Ranking nanobody variants against a Streptomyces hydrolase-like protein

The target is a KANL3/Tex30 alpha/beta hydrolase-like domain-containing protein from Streptomyces.

Target sequence, possibly one domain of the protein: MIAGGRSAGARVACRTAGELGAAAVLALSFPLHPPGKPEKSRADELLGAGVPTLVVQGGNDPFGRPAEFPADGAYELVEIPFGDHSFAVPKRADIGQDEAVKRITDAVARWAGMLGA

Starting nanobody, numbered sequentially rather than by an antibody scheme: EVQLVESGGGLVKPGGSLRLSCAASGFTMSSHNMAWFRQAPGKEREFVSAIQFFGYTNYVDSVKGRFTISRDNAKNSLYLQMNSLRAEDTAVYYCAARSWLRVGPDSYQYWGQGTLVTVSS

Structure prediction before any mutation:
């Protein structure tokens, strides 16, 4: 079983994975901190999930950009360039919205396939 | 048996460049998260850079823009290109590997012997 969620749901998945007996956690747009308040970090929830964890995170997410995540933490991260907290990308970004969605689904599918192996 | 063997260390003047290599055997590097750590005399080992299984790279702030991590899966080798070197980059540099299945602190399970980089005028 994979526990997962987006934003607040990603935090819940990380906090409950052990009690649920989850094999892994999928965290979409993990809200590392409130915008403008990096000192109110929730990194301990992510690192404490206790199972293999994939974070898919927008590059421009005001709740935490990929570079703000613990650099040496035991989790996997896939960045969606230019994506915001909802994975929306600007029209003039180097990738379009369809490509951003494809990168999300490809990363999740590859990760989930490895868990089944 | 898993082995990681670093090379490419040496003496270089400030502002210079070095390229470190790490040859892996006993496992397929492309299925792991790979990292460089360093340890200066009298200090604890510190994280330098990682390249994750999915290709995401990250760096400690002090080396951003100067160091570049890469890997060559065909050669089962990891690299660290170090440019604009400073005296404070002097350390023994270690190659390390972590399976994506490992979690928690101390998740890096394989370590090389280290290669010494000295930045001095």
């Amino acid at each position: 079983m994979i526990a997962g969620g987006r934003s607040a749901g990603a935090r819940v998945a990380c906090r409950t994975a052990g009690e649920l007996g989850a094999a892994a956690v999928l965290a979409l747009s993990f809200p590392l901190h409130p915008p403008g308040k990096p000192e109110k970090s929730r990194a301990d929830e992510l690192l404490g999930a206790g199972v293999p964890t994939l974070v898919v995170q927008g590059g421009n997410d005001p709740f935490g950009r990929p570079a703000e995540f613990p650099a040496d933490g035991a989790y996997e991260l896939v960045e969606i360039p230019f994506g915001d907290h909802s994975f929306a990308v600007p029209k003039r970004a180097d990738i379009g919205q369809d490509e951003a969605v494809k990168r999300i689904t490809d990363a999740v599918a590859r990760w989930a396939g490895m868990l089944g192996a | 048996e898993v082995q990681l063997v670093e090379s490419g260390g040496g003496l270089v003047k400030p502002g210079g460049s070095l390229r470190l290599s790490c040859a892996a055997s006993g496992f397929t590097m492309s299925s792991h998260n790979m990292a460089w750590f360093r340890q200066a005399p009298g200090k604890e080992r510190e994280f330098v850079s990682a390249i994750q299984f999915f290709g995401y790279t990250n760096y400690v702030d002090s080396v951003k823009g100067r160091f570049t991590i890469s890997r060559d899966n065909a050669k089962n080798s990891l690299y660290l290109q170090m440019n604009s070197l400073r005296a404070e980059d002097t350390a023994v540099y270690y190659c390390a590997a972590r399976s994506w299945l490992r979690v928690g602190p101390d998740s890096y399970q394989y370590w090389g012997q280290g290669t010494l980089v000295t930045v001095s005028s």

All the structures and binding outcomes here are computed, and none has been measured.

Design 1. With binder edits Phe54 to Gln and Asn58 to Trp, both in CDR2, is the nanobody predicted to bind more tightly or more loosely than the starting sequence?

Result: Neither; it is predicted to bind about as well. Gln54 gives up the ring's contacts with target Leu54, Glu76 and Trp111 but hydrogen bonds to Arg110 and the Ala107 backbone. Trp58 trades a hydrogen bond to target Ala71 for broader packing. Gains and losses may cancel. The start remains the parent sequence, the best so far, on which new edits are made.

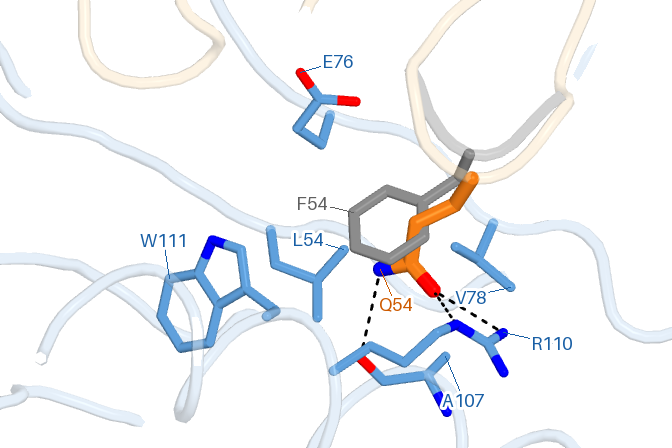
Phe54 to Gln, with the old side chain gray, the new one orange, and target residues including Leu54, Arg110 and Trp111 blue. In every panel, a dashed line is a polar contact in that particular model; only those that persist from model to model count as bonds in the text.

Design 2. With Trp100 to Phe in CDR3, is predicted binding tightened or loosened?

Result: Tightened, by the look of the model. The smaller ring keeps tryptophan's contacts with target Glu76, Met114 and Leu115 and adds Trp111, suggesting a closer fit against this hydrophobic helix face. Phe100 joins the parent sequence.

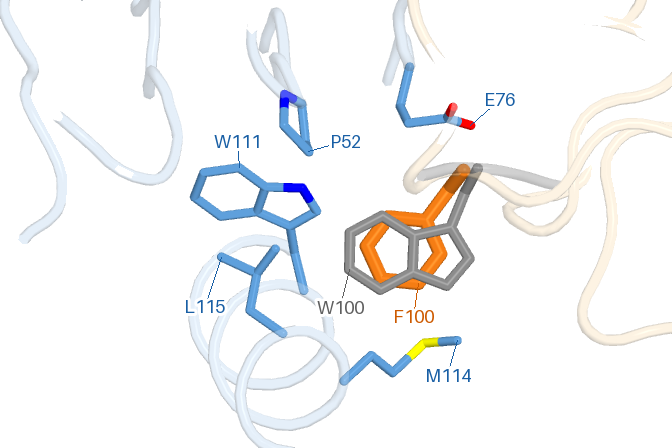
Trp100 to Phe, with target Glu76, Trp111, Met114 and Leu115.

Design 3. Could you say whether Asn58 to Asp in CDR2, together with Val103 to Ile in CDR3, is favourable for predicted binding?

Result: No, strongly unfavourable. In the parent sequence, Asn58 touches target Ala71, and Val103 meets target Val51 and Pro52. The variant cannot be placed reliably on the target, so no new contacts explain the loss or divide it between the edits.

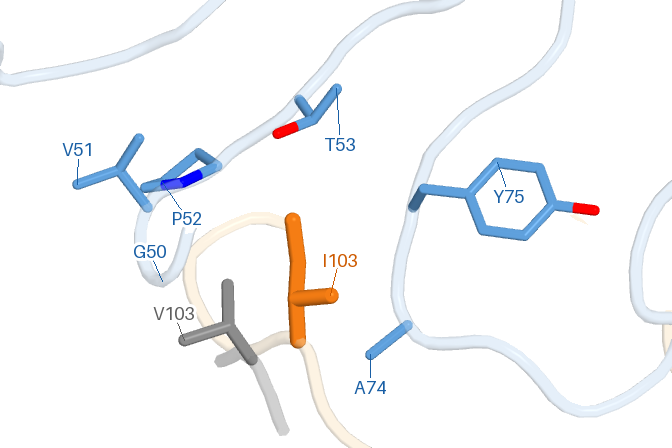
Val103 to Ile, laid onto the parent sequence's pose, with target Gly50, Val51 and Pro52.

Design 4. Does Tyr56 to Lys in CDR2, together with Gly104 to Trp in CDR3, hurt or help predicted binding?

Result: It hurts greatly. Tyr56 hydrogen bonds to the backbone of target Pro66 and Ala67 and rests against Pro66, Leu77 and Glu79, while Gly104 only grazes target Ala74. The variant has no dependable modelled position. Losing the ring, adding bulk at 104, or both could be responsible.

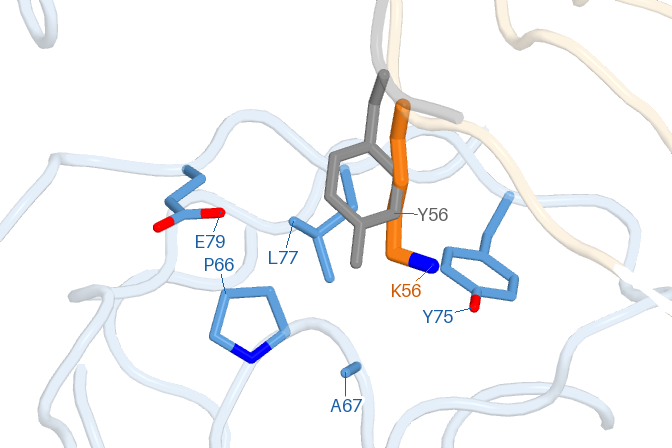
Tyr56 to Lys, with target Pro66, Ala67, Leu77 and Glu79.

Design 5. Is the Tyr56 to Gly variant predicted to bind more tightly or more loosely than the parent sequence?

Result: Far more loosely, according to the prediction, and no convincing complex emerges. Glycine removes both the ring that covers target Pro66 and Leu77 and the hydroxyl that can reach the target backbone. It may also make CDR2 more flexible.

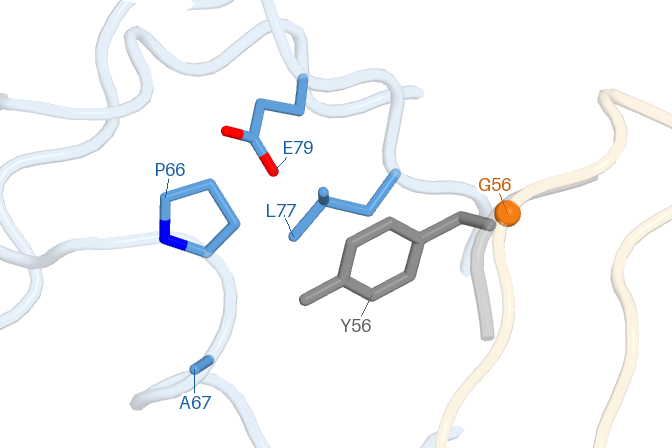
Tyr56 to Gly, with target Pro66, Ala67, Leu77 and Glu79.

Design 6. With Phe54 to Tyr in CDR2, is predicted binding tightened or loosened?

Result: Greatly loosened, by the look of the model. Phe54 nestles among target Leu54, Val78, Ala107, Arg110 and Trp111. An added hydroxyl may be hard to fit or bury in this largely nonpolar site, though the variant yields no trustworthy structure to check.

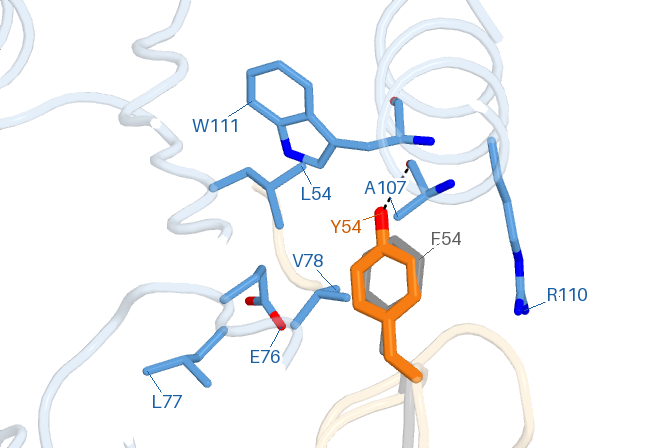
Phe54 to Tyr, with target Leu54, Val78, Ala107, Arg110 and Trp111.

Design 7. Could you say whether Phe53 to Val in CDR2 is favourable for predicted binding?

Result: Yes, favourable. Valine keeps the contacts with target Glu76 and Met114 and drops the one with Arg110, while binder Phe54 loses touch with target Leu54. These losses do not explain the gain, though a compact side chain may sit more easily here. Val53 is carried forward.

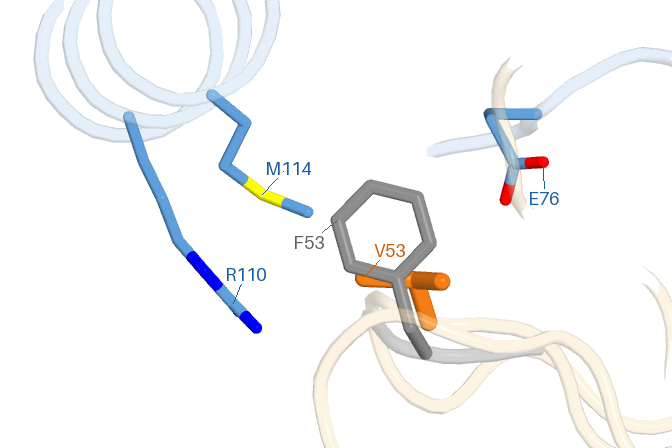
Phe53 to Val, with target Glu76, Arg110 and Met114.

Design 8. Does Val103 to Thr in CDR3 hurt or help predicted binding?

Result: Neither. Threonine has nearly the shape of valine and meets the same target loop residues, Gly50, Val51 and Pro52. The site seems to tolerate a hydroxyl when size is preserved. The parent sequence keeps Val103.

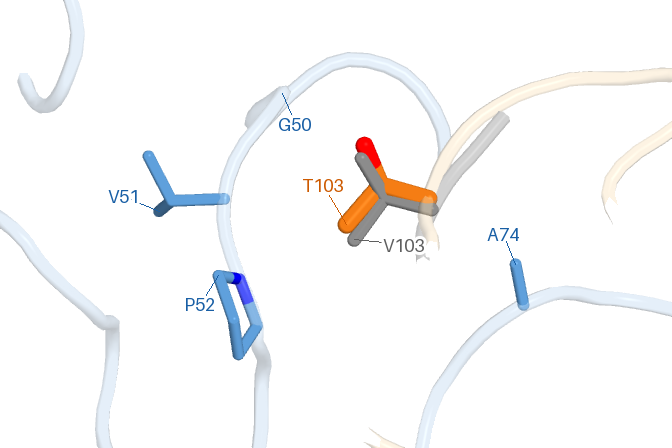
Val103 to Thr, with target Gly50, Val51 and Pro52.

Design 9. Is the variant with Asn33 to Ser in CDR1 predicted to bind more tightly or more loosely than the parent sequence?

Result: More tightly, in the model. Both residues hydrogen bond to target Glu76, and the shorter serine may do so with better geometry. Binder Leu101 also gains a contact with target Pro52. Ser33 joins the parent sequence.

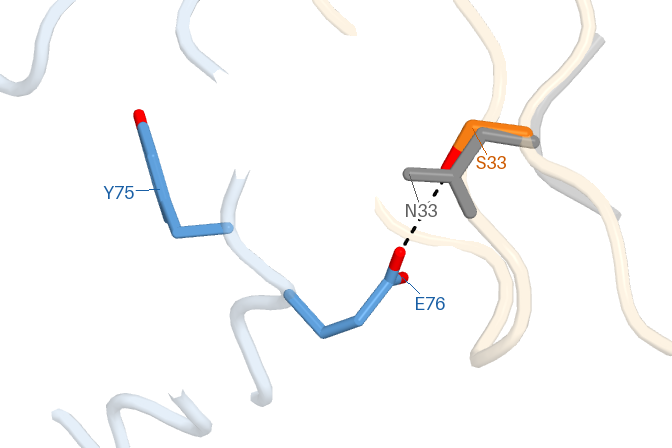
Asn33 to Ser, with target Tyr75 and Glu76.

Design 10. With Val53 to Leu in CDR2 and Val103 to Ile in CDR3, is predicted binding tightened or loosened?

Result: Loosened, the model suggests. Leu53 keeps valine's contacts with target Glu76 and Met114, and Ile103 still meets target Gly50, Val51 and Pro52. Binder Arg98 even gains a hydrogen bond to the backbone of target Tyr75, so the contacts leave the decline unexplained.

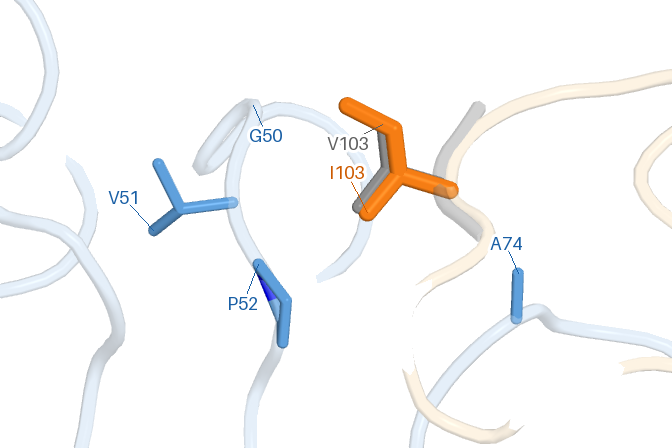
Val103 to Ile, one of the paired edits, with target Gly50, Val51 and Pro52.

Design 11. Could you say whether Val103 to Ile alone is favourable for predicted binding?

Result: No, unfavourable. Isoleucine touches the same target loop residues as valine. Since threonine is tolerated, the extra carbon may be more than the site comfortably holds. This edit could be enough to account for design 10, leaving the effect of Leu53 uncertain.

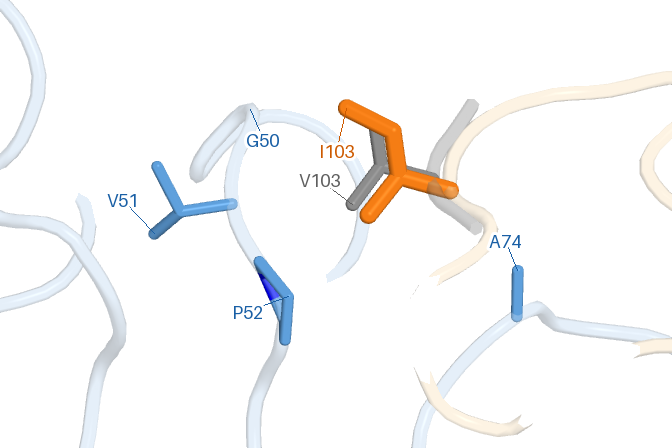
Val103 to Ile, with target Gly50, Val51, Pro52 and Ala74.

Design 12. Does Ser107 to Thr in CDR3 hurt or help predicted binding?

Result: It hurts greatly. Either residue only brushes target Ala74, and binder Asn58 gains a hydrogen bond to the backbone of target Ala71, so the contacts offer no explanation. The added methyl group might disturb the shape of CDR3.

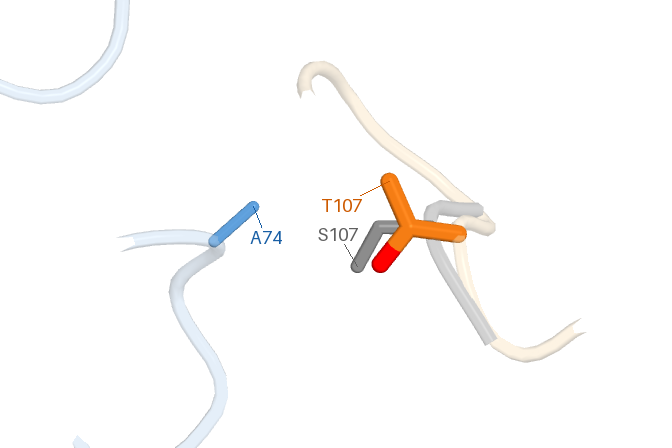
Ser107 to Thr, with target Ala74.

Design 13. Is the variant with Arg98 to Lys in CDR3 predicted to bind more tightly or more loosely than the parent sequence?

Result: Far more loosely, as modelled. Arg98 lies against target Ala74 and forms a salt bridge with Glu76. Lysine keeps the charge but loses the bridge, only skimming target Gly73 and Ala74. Arginine's longer reach and broad guanidinium group probably matter here.

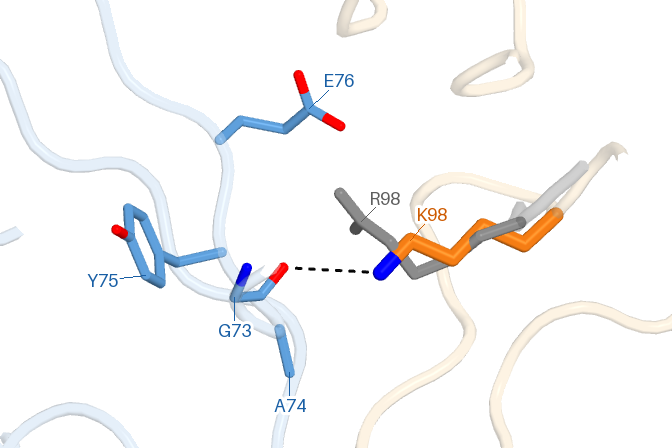
Arg98 to Lys, with target Gly73, Ala74 and Glu76.

Design 14. With Val103 to Pro in CDR3, is predicted binding tightened or loosened?

Result: Greatly loosened, by the look of the model. Proline still meets target Gly50 and Val51 but loses Pro52, and binder Leu101 shifts from target Pro52 to Leu115. Proline restricts the backbone and may bend CDR3 away from its fit against this loop.

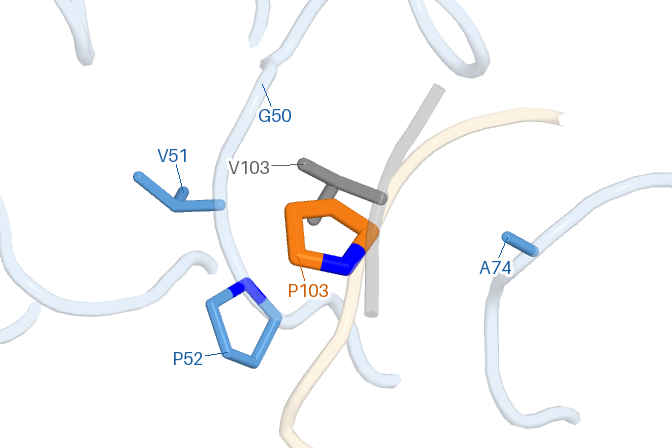
Val103 to Pro, with target Gly50, Val51 and Pro52.

Design 15. Could you say whether Leu101 to Val in CDR3 is favourable for predicted binding?

Result: No, unfavourable. Both side chains touch target Pro52, and binder Asn58 gains a hydrogen bond to target Ala71, so the contacts show no clear cause. The shorter valine may cover the proline less well.

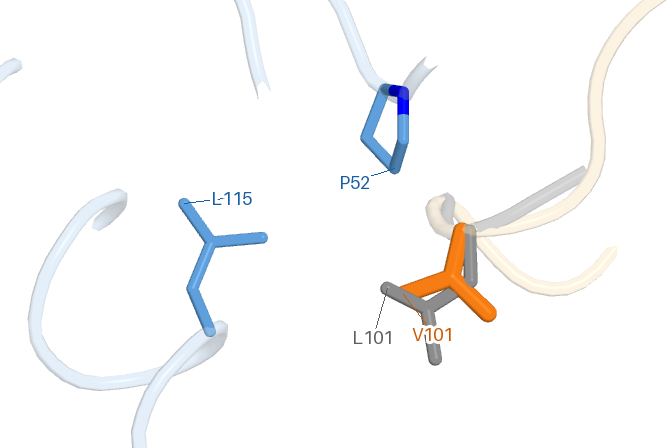
Leu101 to Val, with target Pro52 and Leu115.

Design 16. Now that the parent sequence includes Val53 and Ser33, does Tyr56 to Gly hurt or help predicted binding?

Result: It again hurts greatly. The hydrogen bonds to the backbone of target Pro66 and Ala67 vanish, leaving only a faint contact with Leu77. Binder Arg98 also loses its salt bridge to target Glu76, and binder Leu101 leaves target Pro52, suggesting that the tyrosine steadies the wider interface.

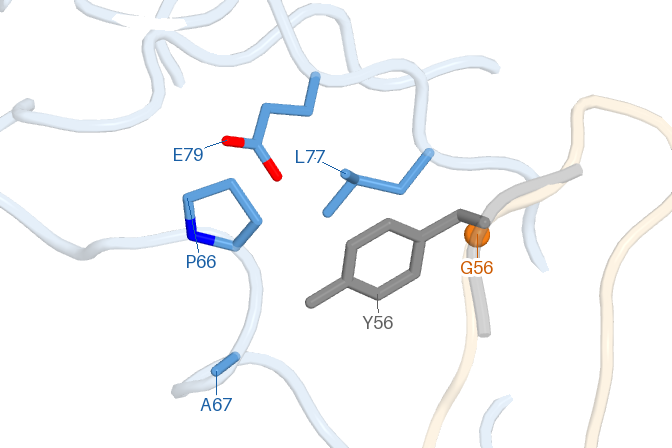
Tyr56 to Gly, with target Pro66, Ala67 and Leu77.

Design 17. Is the variant with Ser31 to Thr in CDR1 and Asn58 to Ser in CDR2 predicted to bind more tightly or more loosely than the parent sequence?

Result: More tightly, according to the prediction. Thr31, with its extra methyl group, settles against target Met114, which serine scarcely reaches. Ser58 keeps the contact with target Ala71 and hydrogen bonds to its backbone, as asparagine does in only some models. Neither edit is tried alone, so the gain belongs to the pair, and both are carried forward.

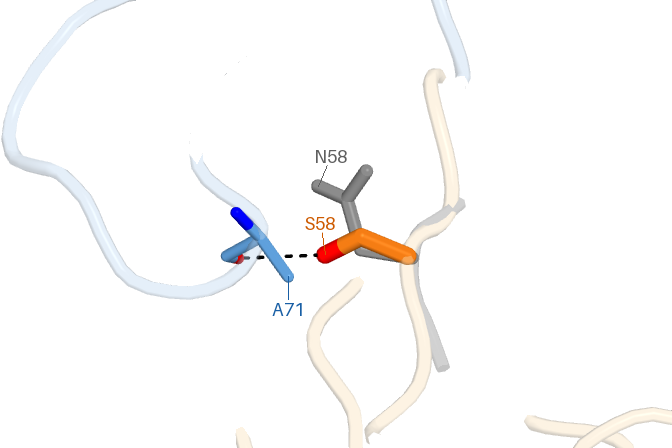
Asn58 to Ser, with target Ala71.

Design 18. With Phe54 to Ser in CDR2, is predicted binding tightened or loosened?

Result: Loosened, the model suggests. Ser54 hydrogen bonds to the backbone of target Leu77 and, through its own backbone, to target Glu76. These bonds apparently cannot replace the ring's packing against target Leu54, Val78, Arg110 and Trp111. Binder Arg98 also loses its salt bridge. The parent sequence keeps Phe54.

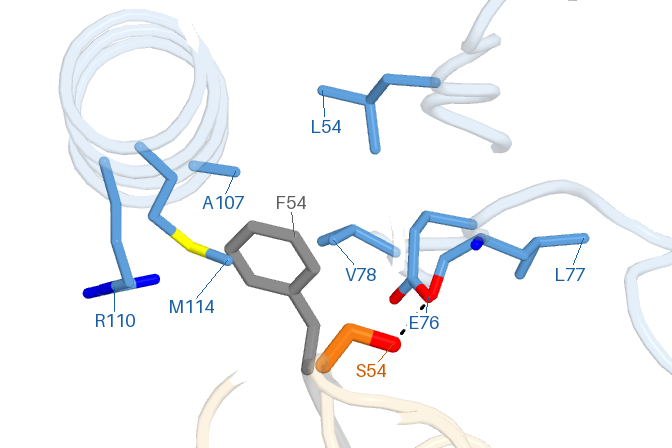
Phe54 to Ser, with target Leu54, Glu76, Leu77, Val78 and Arg110.

The best overall is design 17, which is predicted to bind far better than the start and has a confidently modelled interface. It carries Ser31 to Thr, Asn33 to Ser, Phe53 to Val, Asn58 to Ser and Trp100 to Phe.

Final sequence: EVQLVESGGGLVKPGGSLRLSCAASGFTMSTHSMAWFRQAPGKEREFVSAIQVFGYTSYVDSVKGRFTISRDNAKNSLYLQMNSLRAEDTAVYYCAARSFLRVGPDSYQYWGQGTLVTVSS

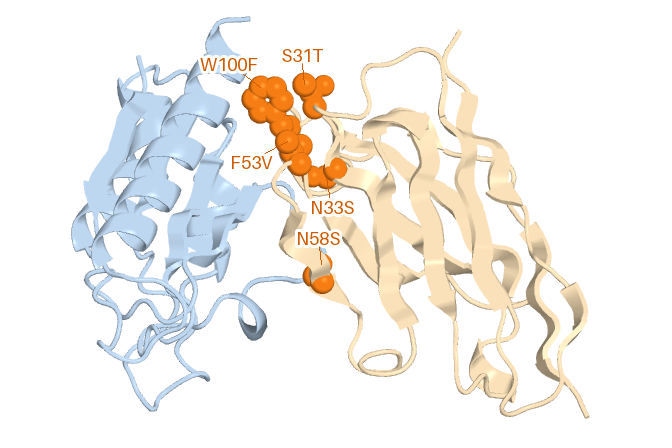
The final complex, with the target pale blue, the binder pale orange and the side chains that differ from the start as orange spheres.

The predictions favour a binder that surrounds Glu76, on a target strand, with well-placed polar groups: arginine at binder position 98 for the salt bridge and serine at 33 for a hydrogen bond. Binder Gln52 bonds to the backbone of target Tyr75 and Leu77, and framework Phe47 rests against target Ala71 and Asp72, though neither binder residue is varied.

Against the target's helical surface around Trp111 and Met114, the predictions favour phenylalanine at binder positions 54 and 100 and a compact valine at 53. Tyrosine at 56 supplies both packing and hydrogen bonds around target Pro66, and binder Thr31 and Ser58 are favoured as a pair. The target loop from Gly50 to Pro52 is best met by leucine at 101 and a small branched residue, valine or threonine, at 103.

The predicted choices to avoid in the binder are glycine at 56, tyrosine or serine at 54, lysine at 98, valine at 101, isoleucine or proline at 103, and threonine at 107. Several of these look conservative, which suggests that this target calls for a close match in size and shape as well as in chemistry.